Tuning a minibinder against a YokE-like PH domain

The target is a YokE-like PH domain-containing protein from Flavobacteriaceae.

Target sequence: MTIQEFLDKQTRECRILFQTLNKLILDYDKLVTVEVGSIMSVKEAFVYKQDDVFKYGLTATKNYFSYHSMVMYAFPEVLDTFKRQSKGIVFQKGCFNFNTLESINISSFRLFLEASSQRDFSPVIKHYKQKKK

Starting binder sequence: NLSSSRLTEDQAFLIVFVMQELMNGTFEDEEIVEELVELVEEFEEADDDEVDPILDSIEDILFNQ

In silico complex, binder last:
């Protein structure tokens, strides 16, 4: 499924949210590519990869939207300003859940994206693949 | 002051790795996939004092099978 095919299936609100957040992510992380793929139980999502390694995700379910980040697992301190300045967001260890684009404080989200763009998980994947052998 | 509430570096990188492997469809055994998905979901909901045994179970499935 292409990005455009995914967007054409969405409601106007969902389409605007995905387009807005996609633009922000790609503006602040020049090393990721985006495609439509599955994230856990969500079969159609925006999947962001750096050097073919999953880094971020954007999902919609019936009940909420979620932003997924491998950076949240490894460097949770980069979220501190974003957590303080955002309202109506539910934080988990590797994602945050929200109902509307207005829940996201854009200024602090940009700071989070900038910090995230400096992280590379391909060495972690290589390490554990060698350990599995 | 918050070090006791955080994942260790090894724990964080383990979860990054298992997420990558699940998303790439690396596992042929559907029961292993289902078990790992359940453990990751349990991990996301767990309190800080509950994460160690969950991550130990994930590591055992990945490397001690």
């Amino acid at each position: 499924m292409t990005i455009q095919e995914f967007l054409d299936k969405q409601t106007r609100e969902c389409r605007i949210l995905f387009q807005t957040l996609n633009k922000l992510i790609l503006d602040y992380d020049k090393l990721v590519t985006v495609e439509v793929g599955s994230i856990m139980s969500v079969k159609e999502a925006f999947v962001y990869k750096q050097d073919d390694v999953f880094k971020y995700g954007l999902t919609a379910t019936k009940n909420y939207f979620s932003y997924h980040s491998m950076v949240m697992y490894a460097f949770p301190e980069v979220l501190d300003t974003f957590k303080r300045q955002s309202k109506g967001i539910v934080f988990q260890k590797g994602c945050f859940n929200f109902n509307t684009l207005e829940s996201i404080n854009i200024s602090s989200f940009r700071l989070f994206l900038e910090a995230s763009s400096q992280r590379d998980f391909s060495p972690v994947i290589k390490h554990y693949k060698q350990k599995k052998k | 002051n918050l070090s006791s509430s955080r994942l260790t570096e090894d724990q964080a990188f383990l979860i990054v790795f298992v997420m990558q492997e699940l998303m790439n469809g690396t596992f042929e055994d559907e029961e292993i996939v289902e078990e790992l998905v359940e453990l990751v979901e349990e991990f996301e909901e767990a309190d800080d004092d509950e994460v160690d045994p969950i991550l130990d179970s994930i590591e055992d499935i990945l490397f001690n099978q």

All structures and binding effects described here are computer predictions, not laboratory measurements.

Problem 1. The starting binder is the current lead. Its loop residue F27 only grazes target K132, and A46, also in a loop, hydrogen-bonds through its backbone to target K93. What does F27H/A46L do?

Solution. The pair is predicted to impair binding severely and is dropped. H27 finds no lasting contact, and L46 keeps the backbone bond. Several contacts shift along the binder's first helix, where D10 loses its hydrogen bond to target Y128. The harm may therefore be indirect, and neither mutation can be singled out.

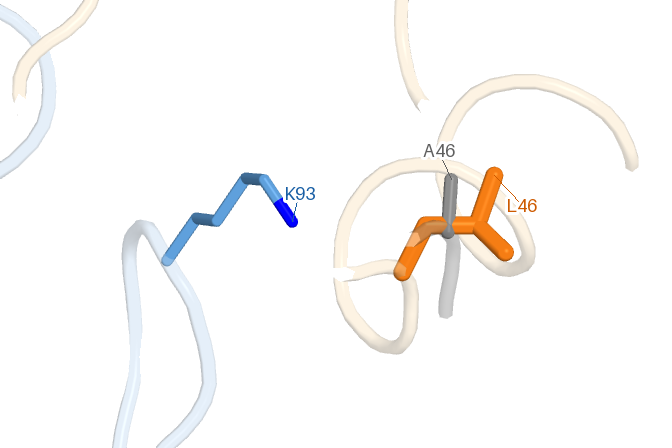
A46L beside target K93, with the old side chain in gray, the new one in orange and target residues in blue. Only one of the repeated predictions is pictured each time, with dashes for its possible hydrogen bonds; the text goes by what most predictions agree on, which may be fewer bonds.

Problem 2. Binder R6, in the loop before the first helix, forms a salt bridge with target E77. How does R6Q fare?

Solution. Predicted binding is essentially unchanged, so R6 stays. The neutral Q6 has no steady partner on the target, which suggests that the salt bridge contributes little here.

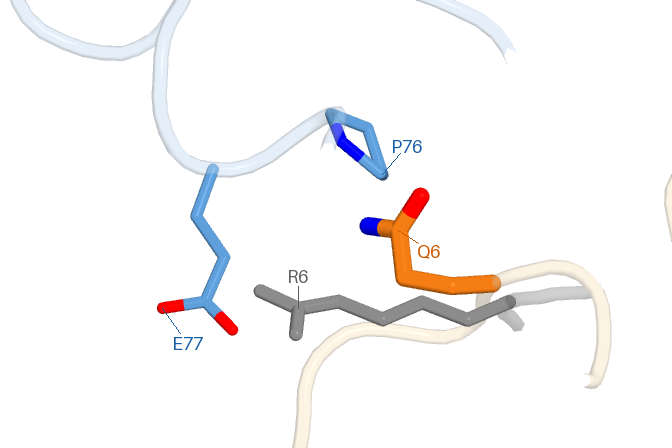
R6Q with target P76 and E77.

Problem 3. In the binder's first helix, F13 rests against target A74 and V124, and M19 against target M40 and M70. What follows from F13K/M19H?

Solution. This change is predicted to improve binding, and the design becomes the current lead. K13 lies along target V124 and Y128, while H19 keeps both methionine contacts and adds target F54 and Y73. Binder L7 also reaches that tyrosine. A histidine ring may suit these aromatic neighbors better than a flexible methionine does, though either mutation could supply the gain.

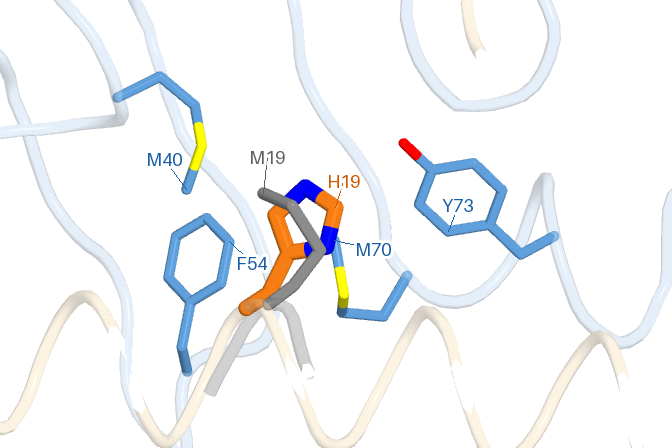
M19H among target M40, F54, M70 and Y73.

Problem 4. Binder S5, in the opening loop, has no stable contact with the target. What is the effect of S5V?

Solution. The design is predicted to bind about as well as the current lead, which stands. V5 meets target K93, but binder E45 loses its hydrogen bond to target Q92, so the gain and loss may cancel.

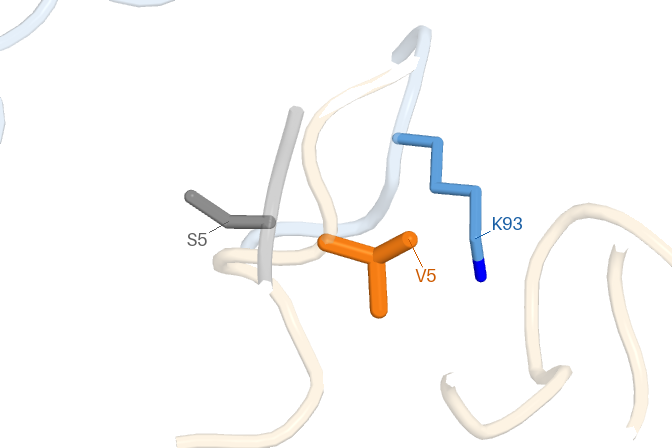
S5V next to target K93.

Problem 5. Binder M23, late in the first helix, touches target V47 and F54. What happens with M23V?

Solution. Valine is predicted to improve binding and is carried forward. V23 touches only target F54, but new hydrogen bonds join binder H19 to target Y73 and binder N24 to target K49. The shorter side chain may let its neighbors settle more favorably against the target.

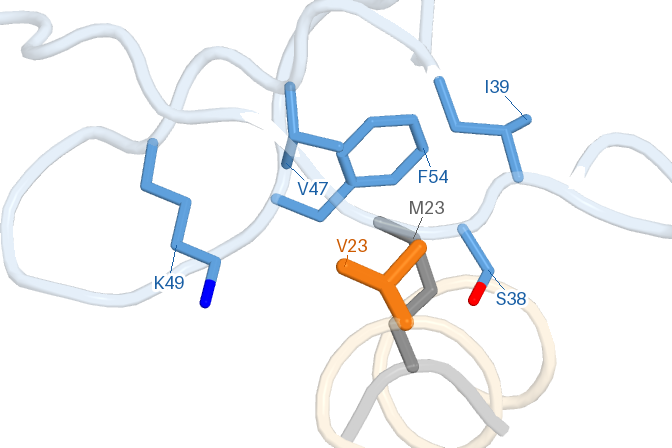
M23V with target S38, I39, V47, K49 and F54.

Problem 6. Binder K13 lies against target V124 and Y128, and E45, in the binder's second helix, hydrogen-bonds to target Q92. How does K13Y/E45V compare?

Solution. Predicted binding improves, and both mutations enter the current lead. Y13 contacts target V124 and H127, and V45 leans on target Q92. Binder R6 also engages target P76 and E77. Tyrosine plausibly gives the target helix a broader surface to rest on, but its share cannot be separated from that of V45.

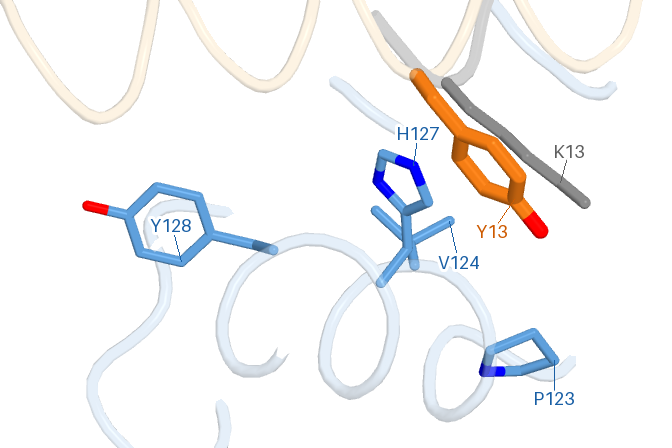
K13Y near target P123, V124, H127 and Y128.

Problem 7. Binder V37, in the second helix, sits against target M40. What does V37I do?

Solution. No appreciable change in binding is predicted, and V37 remains. I37 touches target S41 as well as M40, so there seems to be room for an extra methyl group but little reward for it.

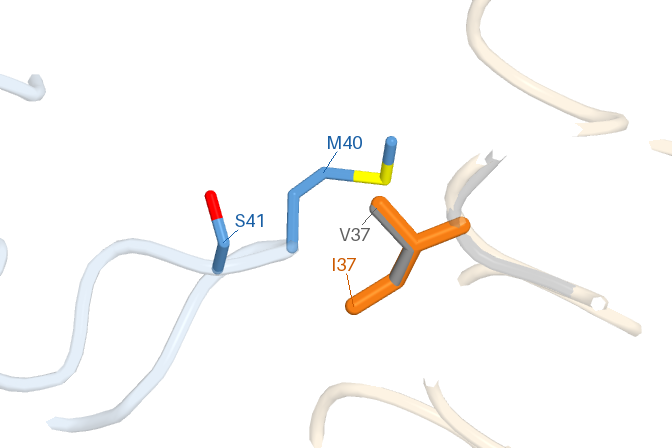
V37I beside target M40 and S41.

Problem 8. Binder V16, in the first helix, touches target M70 and V124. Binder E44, in the second, nestles among target Y73, Q92 and K93, hydrogen-bonding to Y73 and the backbone of K93 and G94. What comes of V16I/E44D?

Solution. The pair is predicted to leave binding much as it is, and is not adopted. I16 adds a contact with target Y73. The shorter D44 gives up the side-chain bonds to the target backbone, but keeps the Y73 bond and a backbone-to-backbone bond with K93. Either the lost bonds matter little or I16 compensates.

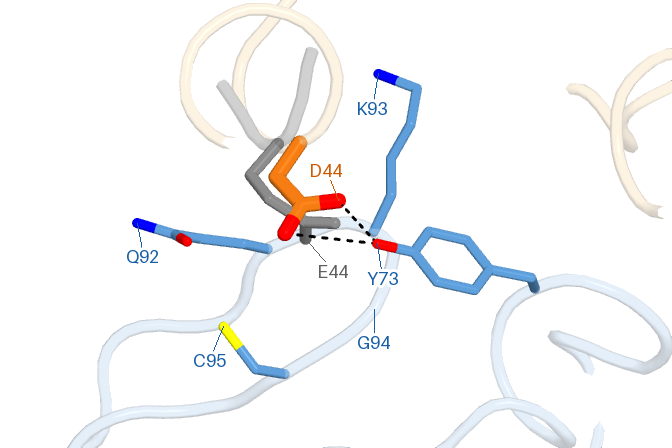
E44D with target Y73, Q92, K93, G94 and C95.

Problem 9. Binder V16 still contacts target M70 and V124. What does V16I do alone?

Solution. Predicted binding holds level, and V16 is retained. I16 again reaches target Y73 without benefit, which suggests that E44D in the previous design is also close to neutral.

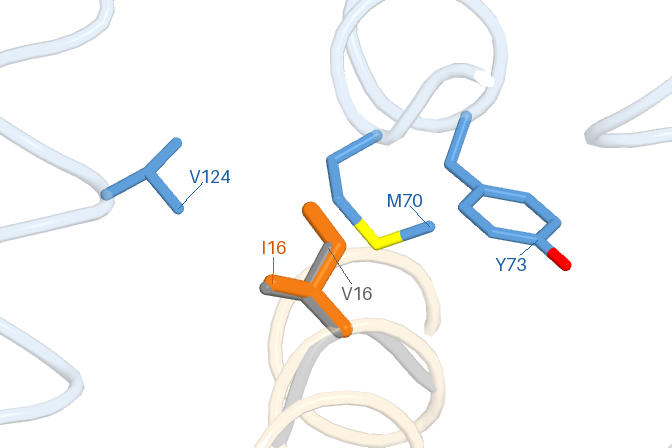
V16I among target M70, Y73 and V124.

Problem 10. In the binder's opening loop, L2 touches target R84, while S5 has no regular partner. How does L2P/S5V fare?

Solution. The predicted effect on binding is negligible, so the current lead stays. The P2 backbone hydrogen-bonds to target K93, V5 touches the same lysine, and binder S3 meets target K83, F91 and Q92. The loop appears to find another resting place that is no more favorable.

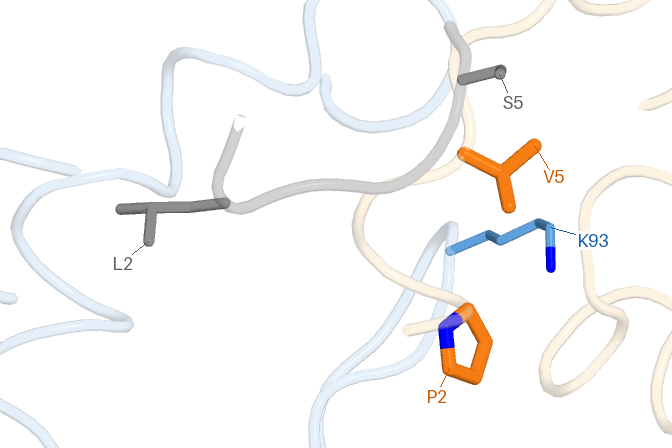
L2P/S5V near target K93, with the old binder overlaid on the new pose.

Problem 11. In the binder's first helix, A12 touches target A74 and I15 touches target Y73. What is the result of A12L/I15F?

Solution. Together they are predicted to impair binding and are set aside. L12 spans target Y73 and A74, and F15 stays against Y73, but binder L7 loses its contact with that tyrosine and binder H19 its hydrogen bond to it. Added bulk at one or both positions may disturb this cluster.

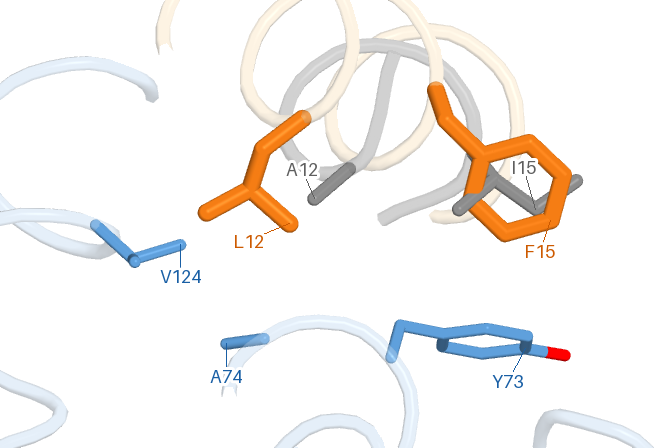
A12L/I15F with target Y73, A74 and V124.

Problem 12. With binder I15 resting on target Y73, what does I15F do by itself?

Solution. It is predicted to impair binding sharply, so I15 stays. F15 still meets Y73, but binder Q20 shifts from target F54 toward D52, and binder N24 loses a hydrogen bond to target Y128. The rigid ring may displace the helix. Since the previous design suffers less, A12L seems to soften the damage.

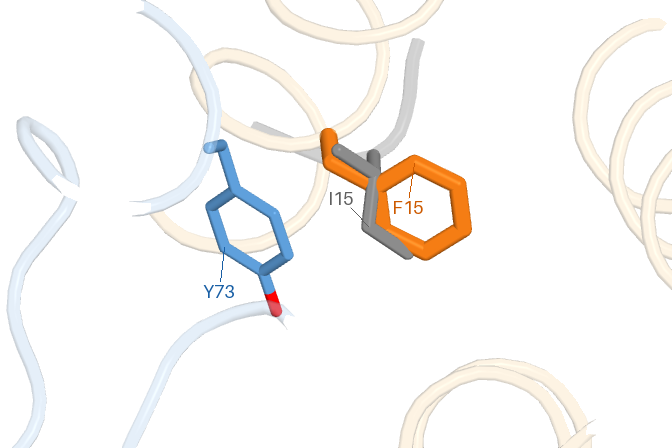
I15F against target Y73.

Problem 13. Binder L2 lies against target R84. What happens with L2P alone?

Solution. Binding is predicted to stay about the same, and L2 is kept. P2 makes no persistent contact, so the interaction with target R84 appears dispensable.

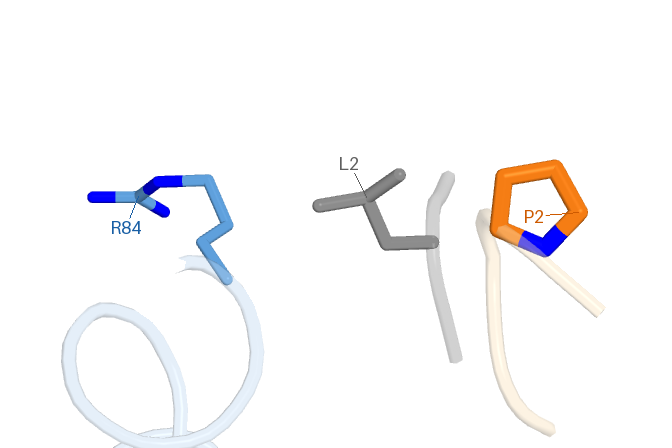
L2P and target R84.

Problem 14. Binder R6 hydrogen-bonds to the backbone of target A74, touches P76 and forms a salt bridge with E77. Binder V16 meets target M70 and V124. What does R6K/V16F do?

Solution. The combination is predicted to impair binding and is discarded. K6 holds none of the arginine's contacts. F16 adds target Y73, while binder A12 parts from target A74. The earlier tolerance of R6Q hints that crowding by F16 is responsible, but R6 has more contacts in the current lead and may now matter more.

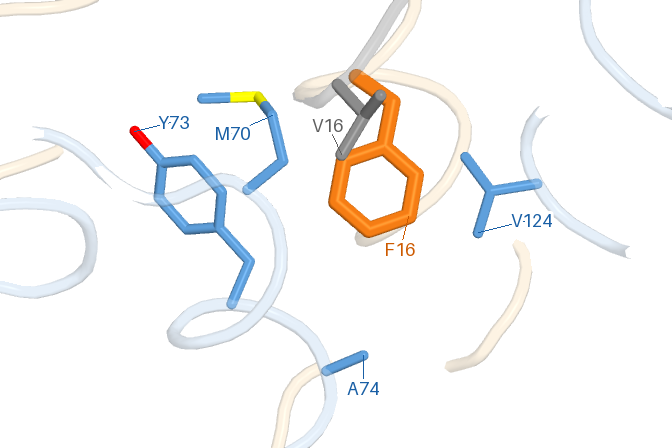
V16F among target M70, Y73, A74 and V124.

Problem 15. In the first helix, binder Q20 touches target V53, F54 and Y128 and hydrogen-bonds to the F54 backbone. Binder E21 hydrogen-bonds to target Y128 and lies along K132 in a salt bridge. How does Q20L/E21D compare?

Solution. A large loss of binding is predicted, leaving the current lead in place. D21 preserves the hydrogen bond and salt bridge. L20 keeps the same neighbors, but its side chain cannot bond to the target backbone. Leaving that polar group unpaired is a plausible cost, although the shorter reach of D21 may contribute.

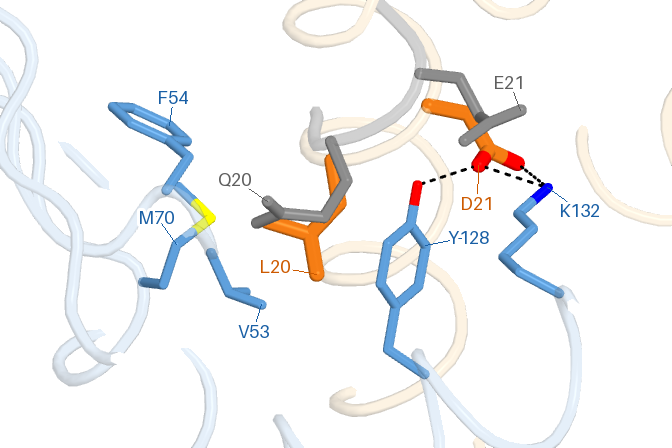
Q20L/E21D with target V53, F54, M70, Y128 and K132.

Problem 16. Binder L7, in the opening loop, and I15, in the first helix, both touch target Y73. What follows from L7A/I15E?

Solution. These mutations are predicted to impair binding, and neither is kept. A7 no longer reaches the target, E15 remains against Y73, and binder R6 loses target P76 and E77. Removing nonpolar cover from the tyrosine and placing a charge beside it could each be costly.

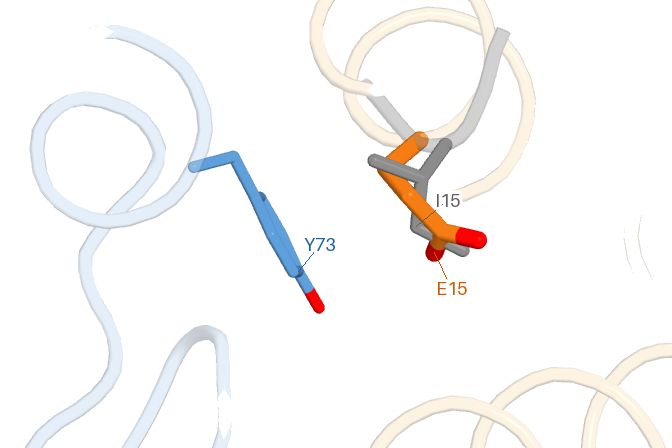
I15E beside target Y73.

The best design overall comes from Problem 6. It differs from the start by F13Y/M19H/M23V/E45V and is predicted to bind far better.

Final binder sequence: NLSSSRLTEDQAYLIVFVHQELVNGTFEDEEIVEELVELVEEFEVADDDEVDPILDSIEDILFNQ

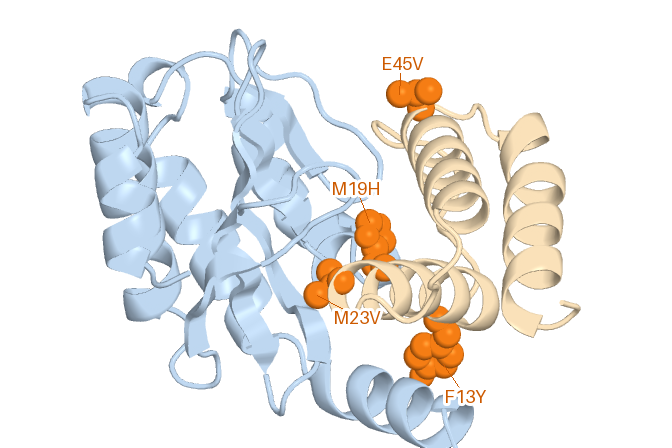
The final complex, with the target in pale blue, the binder in pale orange and the side chains that differ from the start as orange spheres.

The predictions favor a binder whose first helix covers target M40, F54, M70, Y73, V124 and Y128 with closely fitted side chains. A compact valine at binder position 23 is the one gain shown by a single mutation. Y13, H19 and V45 are also favored, though each arrives as half of a pair. Position 15 does best with isoleucine among the residues tried, and positions 16 and 37 accept valine or isoleucine.

Around this nonpolar patch, the models favor keeping binder Q20 to bond with the target F54 backbone, binder E21 to pair with target K132, and an acidic residue at binder position 44 to bond with target Y73. Extra contacts from the binder's first five residues bring no predicted benefit. The clearest thing to avoid is phenylalanine at position 15. The predictions also disfavor F27H/A46L and Q20L/E21D strongly, and R6K/V16F and L7A/I15E less so, without settling which member of each pair is responsible.